# Fitting a nanobody to a DUF493 protein

How can one binder satisfy greasy side chains, polar loops and exposed backbone all at once? That is the problem posed by this site on a DUF493 domain-containing protein from Cytophagales, where aromatic residues on helices lie near a short strand face and the end of the chain.

Target sequence: MSDNFEAFKKKLDDQHDWPTDYLFKFIVPKSRETEVCDFLPKQKIKIKESKKGNYVSVSAMIEMNSSEEVMGIYEKAHKIEGLIAL

Starting nanobody sequence: QVQLVESGGGLVQAGDSLRLSCAASGRTVDIEGMGWFRQAPGKERERVASIESLFGRKDYADSVKGRFTISRDNAKRTLYLQMNTLKPEDTAVYYCAALSADIREYWGQGTQVTVSS

Predicted starting complex, target first:
Amino acid sequence: MSDNFEAFKKKLDDQHDWPTDYLFKFIVPKSRETEVCDFLPKQKIKIKESKKGNYVSVSAMIEMNSSEEVMGIYEKAHKIEGLIAL
Amino acid sequence: QVQLVESGGGLVQAGDSLRLSCAASGRTVDIEGMGWFRQAPGKERERVASIESLFGRKDYADSVKGRFTISRDNAKRTLYLQMNTLKPEDTAVYYCAALSADIREYWGQGTQVTVSS
């Protein structure tokens, strides 16, 4: 977990009362959107394709029980090459 | 909207270094990710490196890891690609790209990098 992760985790705890609904939003290269289903429930995923077709936005509103759980999702997301977390 | 202008390309010898710059102008506050892509003749465009705003995470294609470094100067609104130990297979048109949170794509016109053996 990077220093940026620890600072962000503290910010999450300062801003949320757990459990709470948390919005995850990622942008991935086209054809990589199915990899997000490895760590987000497919039935809660909303997908939007870029106008030029090179990228896909993947978002989901998920109930999280802690900042640790949220950061775990970001760690999994960062294994996808070219992913941009929002 | 956002305009991207690449510079710094050229003809170099194998083993040389080169630094590309990408100047961003216009409405850049919504940009959440930037990156460098390249396209060699007859090949599909490939991602070389990218950087995201939320965590500052840098991501590199395997073919350039350890040789290329992406960086960003937010005050100058400029993205850089430091390319060390250049190889003939790095020959391509290099494009700067940016993504907004609403997945609008912005692309530069490209700058040619040619690496001779």

No experiment backs the structures or binding outcomes here; all are computed predictions. Each candidate is compared with the template, the best design so far, and mutations are always in the binder. Numbering runs sequentially along each chain rather than following an antibody scheme.

## The strand face and the helical patch

Problem: Ile103 in CDR3 rests against target Ile27, Lys48, Glu49, Ser50 and Ser57. What happens on mutating Ile103 to Met?

Solution: The mutation is predicted to be damaging. Met keeps most of those neighbours, loses target Glu49, reaches Tyr55 and Val56, and forms a backbone hydrogen bond with Lys51. The contacts do not explain the decline, though a flexible chain may fit less snugly than branched Ile.

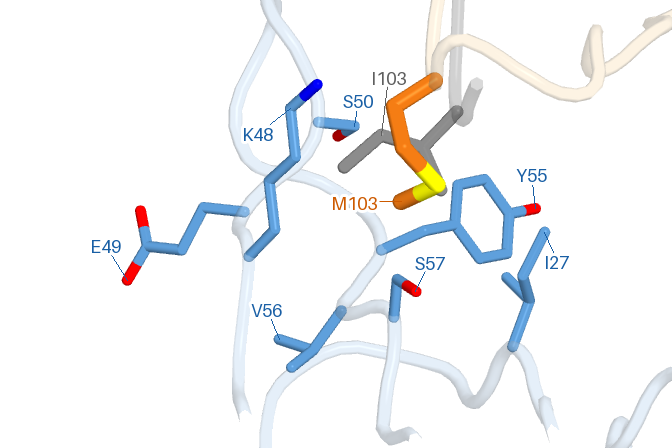
Ile103 to Met among target Ile27, Lys48, Ser50 and Tyr55, with the old side chain gray, the new one orange and the target's residues blue. Only one of the repeated predictions is pictured each time, with dashes for its possible hydrogen bonds; a bond that most other predictions lack is treated as absent in the text.

Problem: Glu32 in CDR1 touches target Leu86, while Phe55 in CDR2 nestles among target Phe5, Phe8, Met71, Tyr74, His78 and Ala85. What follows from Glu32 to Trp with Phe55 to Lys?

Solution: This candidate scores far below the template and has no reliably modelled placement. A charge among aromatic rings is a plausible cause, but the bulky Trp could also be responsible.

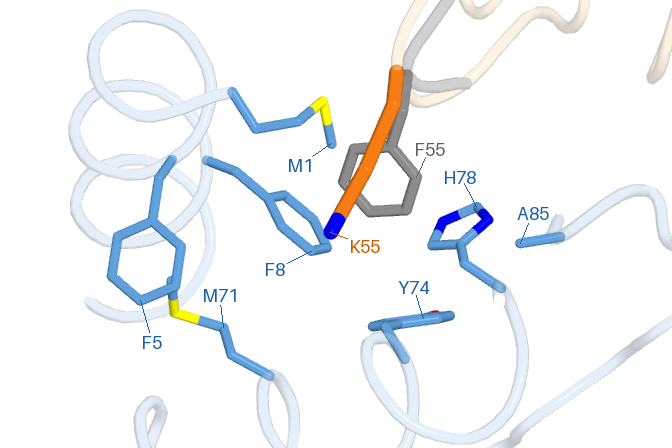
Phe55 to Lys, with target Phe5, Phe8, Tyr74 and His78.

Problem: Leu54 in CDR2 lies against target Phe8, Tyr74, Ala85 and Leu86. How does Leu54 to Lys fare?

Solution: It is predicted to be advantageous and becomes the template. Lys keeps the same neighbours and adds a hydrogen bond to the backbone of target Leu86. Its carbon stem probably stands in for Leu while its amine satisfies the chain's end, outweighing a few contacts lost by binder Glu52 and Phe55.

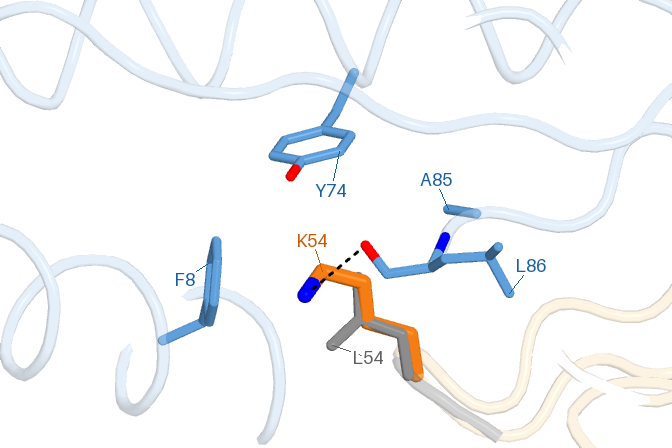
Leu54 to Lys, with target Phe8, Tyr74, Ala85 and Leu86.

Problem: Lys54 now spans that patch, and Leu99 in CDR3 touches target Ile27, Tyr55 and Ile84. What about Lys54 to Thr with Leu99 to Ile?

Solution: The pair is predicted to be tolerated, and the template stays. Thr gives up the packing but hydrogen-bonds to the backbone of target Ala85, while Ile loses target Ile84. A backbone bond may matter more than bulk at position 54, or the two mutations may offset each other.

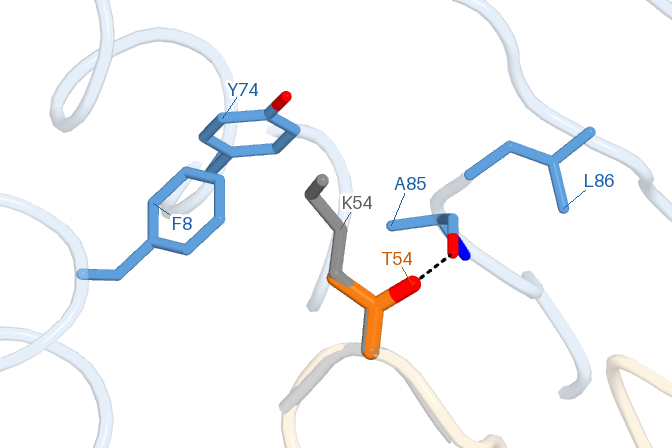
Lys54 to Thr, with target Phe8, Tyr74, Ala85 and Leu86.

## Around target His78 and Leu86

Problem: Glu32 touches target Leu86, and Arg57 in CDR2 contacts target Met1 and His78, hydrogen-bonding to the latter's backbone. What comes of Glu32 to Leu with Arg57 to Lys?

Solution: The candidate falls far below the template. Leu still touches target Leu86, and Lys leaves Met1 but bonds to the backbone of both His78 and Ile80. Binder Glu52 loses its bond to target Ala85. These modest shifts do not account for so large a drop.

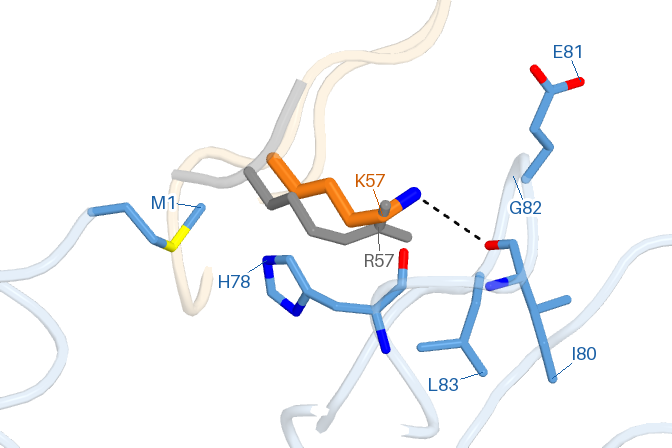
Arg57 to Lys, with target Met1, His78 and Ile80.

Problem: What does Glu32 to Lys do alone, reversing the charge beside target Leu86?

Solution: It is expected to make little difference and is not kept. Lys retains the contact, perhaps because either side chain can offer its carbon stem. Binder Phe55 regains a backbone bond to target Asn4, while Glu52 loses its bond to target Ala85.

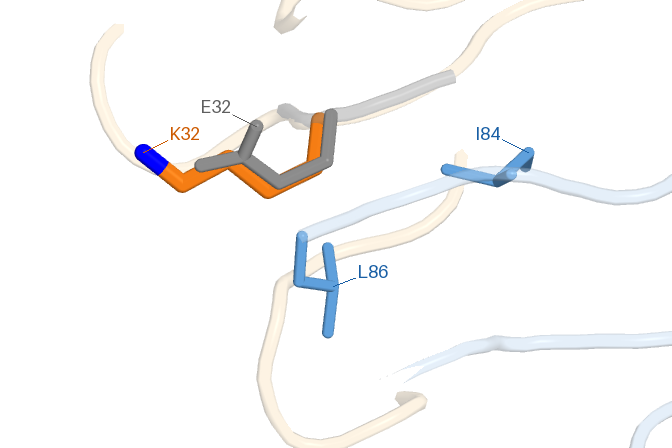
Glu32 to Lys, with target Ile84 and Leu86.

Problem: With Glu32 still at target Leu86 and Arg57 at target Met1 and His78, how does Glu32 to Lys combine with Arg57 to Lys?

Solution: The combination is expected to help, and both mutations enter the template. Lys57 adds the backbone bond to target Ile80. Binder Lys65 forms a salt bridge with target Glu81, and binder Ala101 meets target Leu86.

Since Lys32 alone changes little, Lys57 probably supplies the gain, at least in its company, by placing an amine between backbone carbonyls. The comparison also implicates Leu32 in the earlier drop.

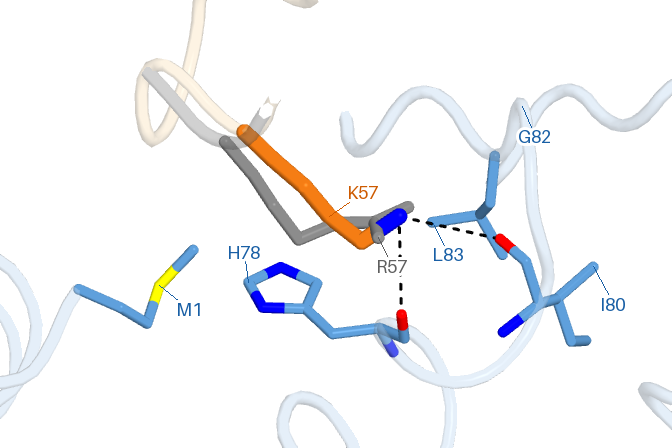
Arg57 to Lys, with target Met1, His78, Ile80 and Leu83.

Problem: Phe55 sits among target Phe5, Phe8, Tyr74, His78 and Ala85, with a backbone bond to target Asn4. What is the effect of Phe55 to Tyr?

Solution: One added hydroxyl is predicted to be severely damaging. The ring loses target Asn4, Phe5 and Tyr74, and binder Lys54 pulls away from target Phe8 and Tyr74. The pocket seems to have neither room nor a partner for the hydroxyl, so the loop shifts.

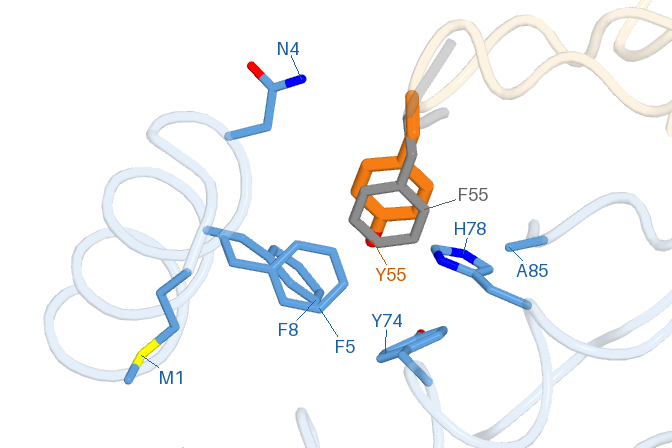
Phe55 to Tyr, with target Asn4, Phe5, Phe8, Tyr74 and His78.

## CDR3 and the loop at target Glu81

Problem: Leu99 and Ile103 both touch target Ile27, and Ile103 also covers the target's Lys48 to Ser50 stretch. How do Leu99 to Phe and Ile103 to Lys fare?

Solution: Together they score below the template. Phe keeps Leu's partners, but Lys leaves Ile27 and that stretch, touching target Ser57 and hydrogen-bonding to target Ser59. Lost nonpolar cover is the likelier cause, though Phe is not tested separately.

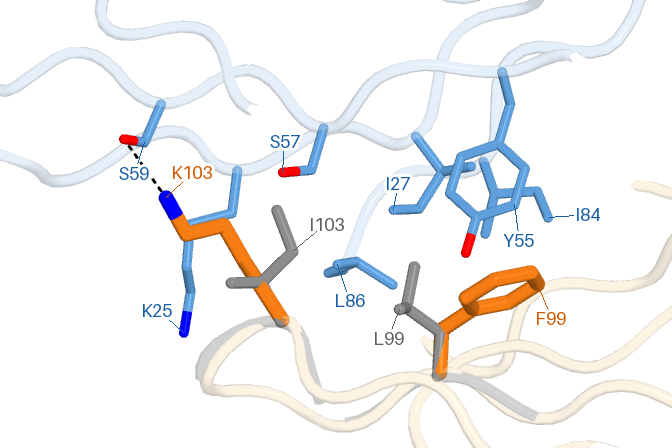
Ile103 to Lys and Leu99 to Phe near target Ile27, Tyr55, Ser57 and Ser59, with the old binder laid onto the new pose.

Problem: Asp59 in CDR2 touches target Glu81 and bonds to the Gly82 backbone. Glu105 in CDR3 hydrogen-bonds to target Ser50 and Asn54 and touches Lys52 and Tyr55. What results from Asp59 to Gln with Glu105 to Tyr?

Solution: The pair is expected to hurt badly. Gln keeps the bond to target Gly82, but Tyr retains only the contact with target Tyr55, and binder Lys57 loses both backbone bonds. A ring probably cannot replace the carboxylate's network, although either mutation may contribute.

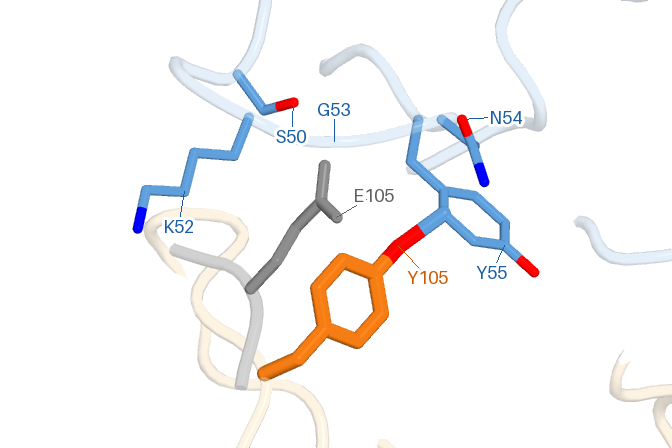
Glu105 to Tyr, with target Ser50, Lys52, Asn54 and Tyr55.

Problem: Lys58 in CDR2 has no lasting target contact, and Leu99 touches target Ile27, Tyr55 and Ile84. What about Lys58 to Ile with Leu99 to Ile?

Solution: This candidate scores above the template and replaces it. Ile58 makes no lasting contact either, Ile99 loses target Ile84, and binder Lys65 loses its salt bridge. The contacts offer no explanation. Branched side chains might steady the loops, but neither mutation can be credited alone.

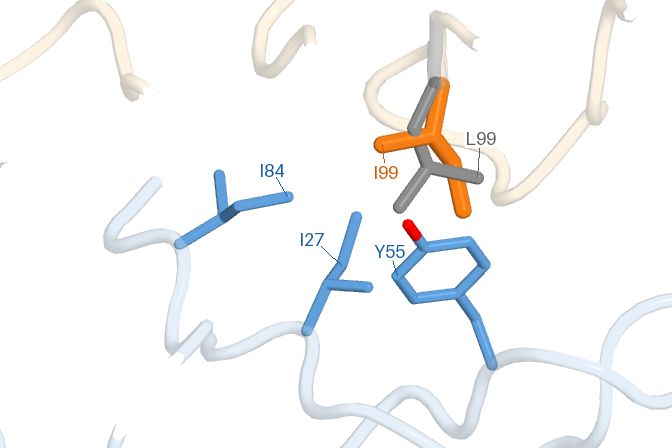
Leu99 to Ile, with target Ile27, Tyr55 and Ile84.

Problem: Ser100 in CDR3 only grazes target Ile27. Does Ser100 to Thr matter?

Solution: It is predicted to be tolerated, leaving the template as it is. Thr is just as peripheral, so its extra methyl probably finds little to bury.

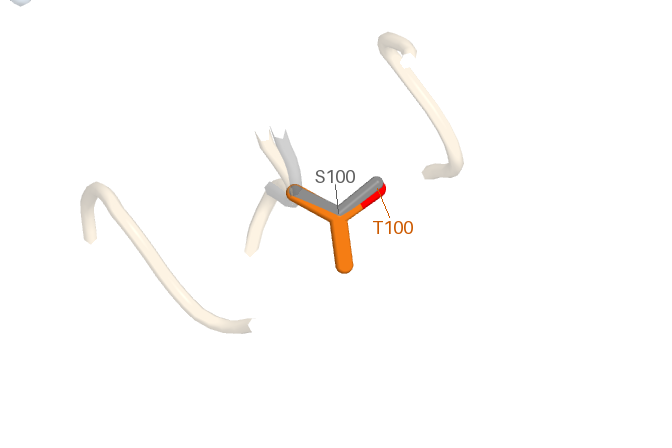
Ser100 to Thr, with no target residue near enough to draw.

Problem: Ile31 in CDR1 makes no persistent target contact. What if Ile31 to Phe accompanies Ser100 to Thr, at the fringe of target Ile27?

Solution: The candidate scores about level with the template and is set aside. Neither residue gains a partner, and binder Ile99 slips off target Ile27. Both positions appear too remote for these substitutions to count.

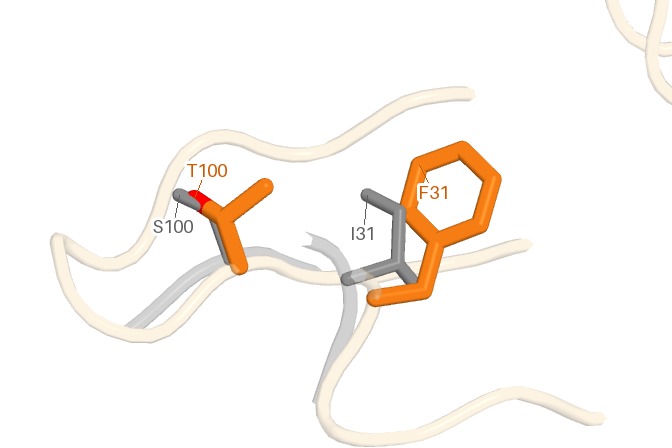
Ser100 to Thr and Ile31 to Phe, with no target residue within drawing range.

Problem: Asp59 meets target Glu81 and Gly82, while Ser100 skims target Ile27. How do Asp59 to Trp and Ser100 to Tyr perform?

Solution: They are predicted to be damaging. Tyr stays marginal, and Trp touches target Glu81 but loses the Gly82 bond. Binder Arg47 loses its salt bridge to Glu81, and binder Lys57 its backbone bonds, suggesting that Trp disturbs this polar cluster.

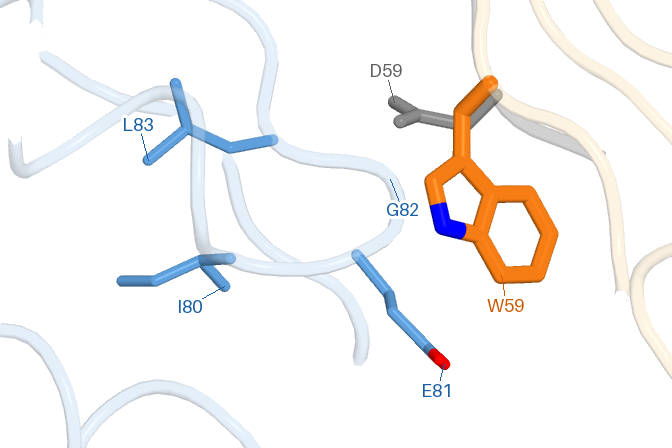
Asp59 to Trp, with target Ile80, Glu81, Gly82 and Leu83.

## The target's backbone and polar edges

Problem: Lys54 bonds to the backbone of target Leu86, and Asp59 to that of target Gly82. What follows from Lys54 to Arg with Asp59 to Gly?

Solution: The result lies far below the template. Arg keeps its bond and adds one to target Tyr74, whereas Gly loses steady contact and binder Lys57 releases target Ile80. Removing Asp is the likelier cause, since every candidate that replaces it weakens Lys57's bonding, though always alongside another mutation.

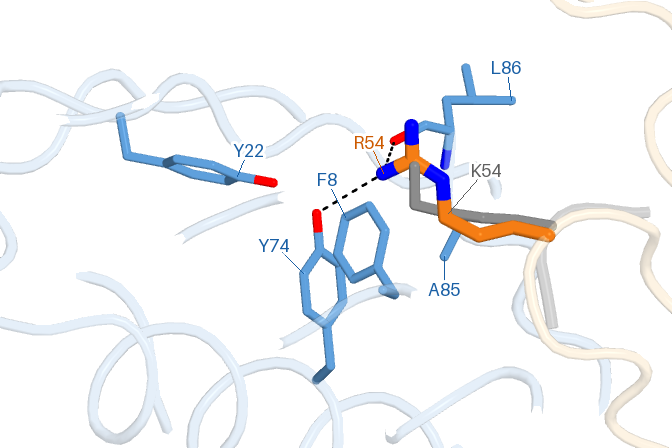
Lys54 to Arg, with target Phe8, Tyr74, Ala85 and Leu86.

Problem: Lys54 bonds to target Leu86, and Lys57 to target His78 and Ile80. What happens on restoring the starting residues, Lys54 to Leu and Lys57 to Arg?

Solution: The reversal is expected to hurt. Packing at both positions survives, but the bonds to target Leu86 and Ile80 disappear, supporting the idea that the lysines help by reaching backbone oxygens.

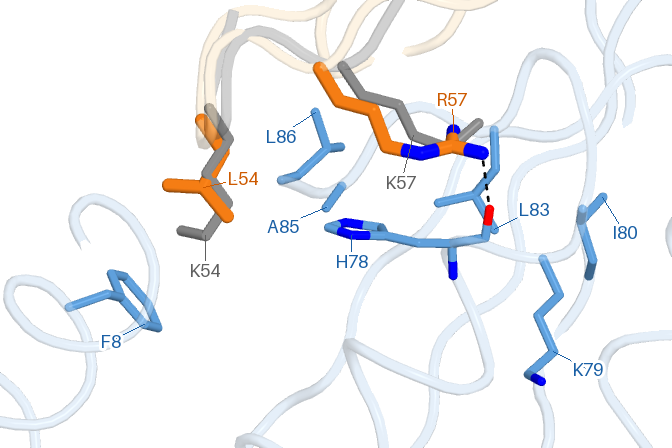
Lys54 to Leu and Lys57 to Arg, with target Phe8, His78, Ile80 and Leu86.

Problem: Ile103 covers target Ile27 and the neighbouring strand, and Glu105 bonds to target Ser50, Gly53 and Asn54. What comes of Ile103 to Ser with Glu105 to Leu?

Solution: This pair is predicted to be heavily damaging. Ser makes only a hydrogen bond to target Ser57, Leu finds no stable partner, and binder Arg45 loses target Asn54. Each site probably receives the chemistry better suited to the other.

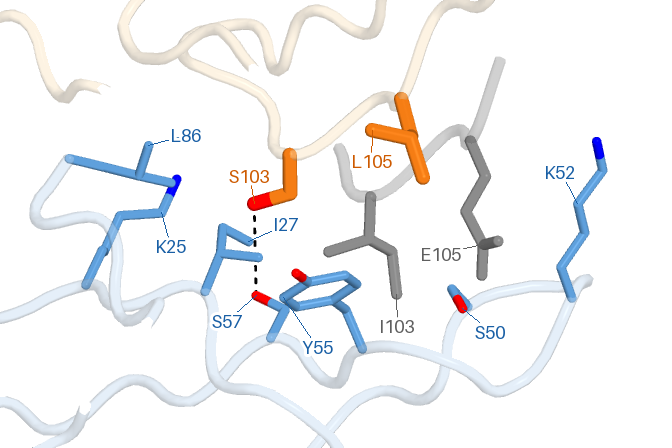
Ile103 to Ser and Glu105 to Leu, with target Ile27, Ser50, Lys52, Tyr55 and Ser57.

Problem: Lys57 bridges the backbone of target His78 and Ile80. How does Lys57 to His compare?

Solution: It scores below the template. Like Arg, His keeps the bond to target His78 but misses Ile80, suggesting that Lys's compact, mobile tip is better placed to reach both.

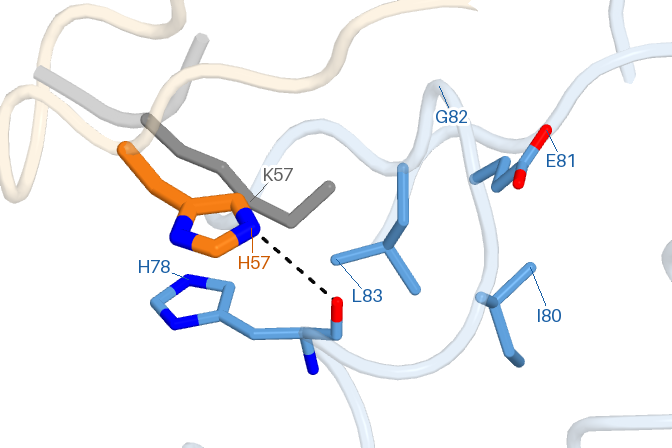
Lys57 to His, with target His78, Ile80, Glu81 and Gly82.

## What this target wants from a binder

The best design carries Glu32 to Lys, Leu54 to Lys, Arg57 to Lys, Lys58 to Ile and Leu99 to Ile. It scores far above the start, with a confidently predicted interface.

Final nanobody sequence: QVQLVESGGGLVQAGDSLRLSCAASGRTVDIKGMGWFRQAPGKERERVASIESKFGKIDYADSVKGRFTISRDNAKRTLYLQMNTLKPEDTAVYYCAAISADIREYWGQGTQVTVSS

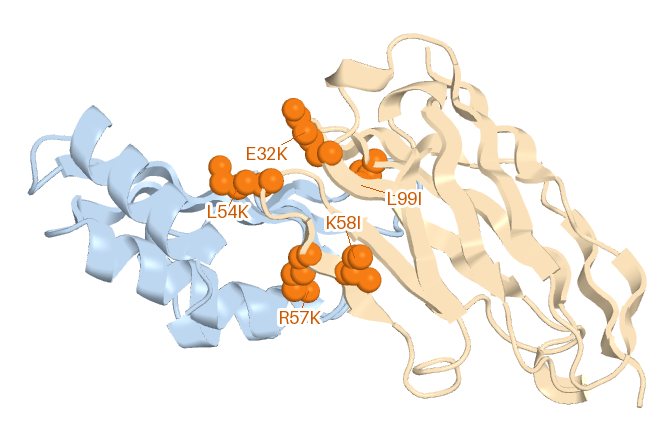
The whole final complex, target pale blue and binder pale orange, with side chains that differ from the start as orange spheres.

The predictions favor an unadorned aromatic ring, Phe55, in the target's helical pocket. Beside it they favor Lys54 and Lys57, which reach the backbone of target Leu86, His78 and Ile80. Along the strand face they favor branched, nonpolar Ile103, and Ile99 in combination with Ile58.

The polar edges appear to want Asp59 at target Gly82 and Glu105 at target Ser50 and Asn54, although that evidence comes from paired mutations. Binder position 32 accepts Glu or Lys, and positions 31 and 100 show some latitude.

The predictions argue against Tyr at binder position 55, Arg or His at 57, Met or polar residues at 103, and probably Leu at 32. They also discourage trading the hydrogen bonds of Asp59 or Glu105 for nonpolar bulk.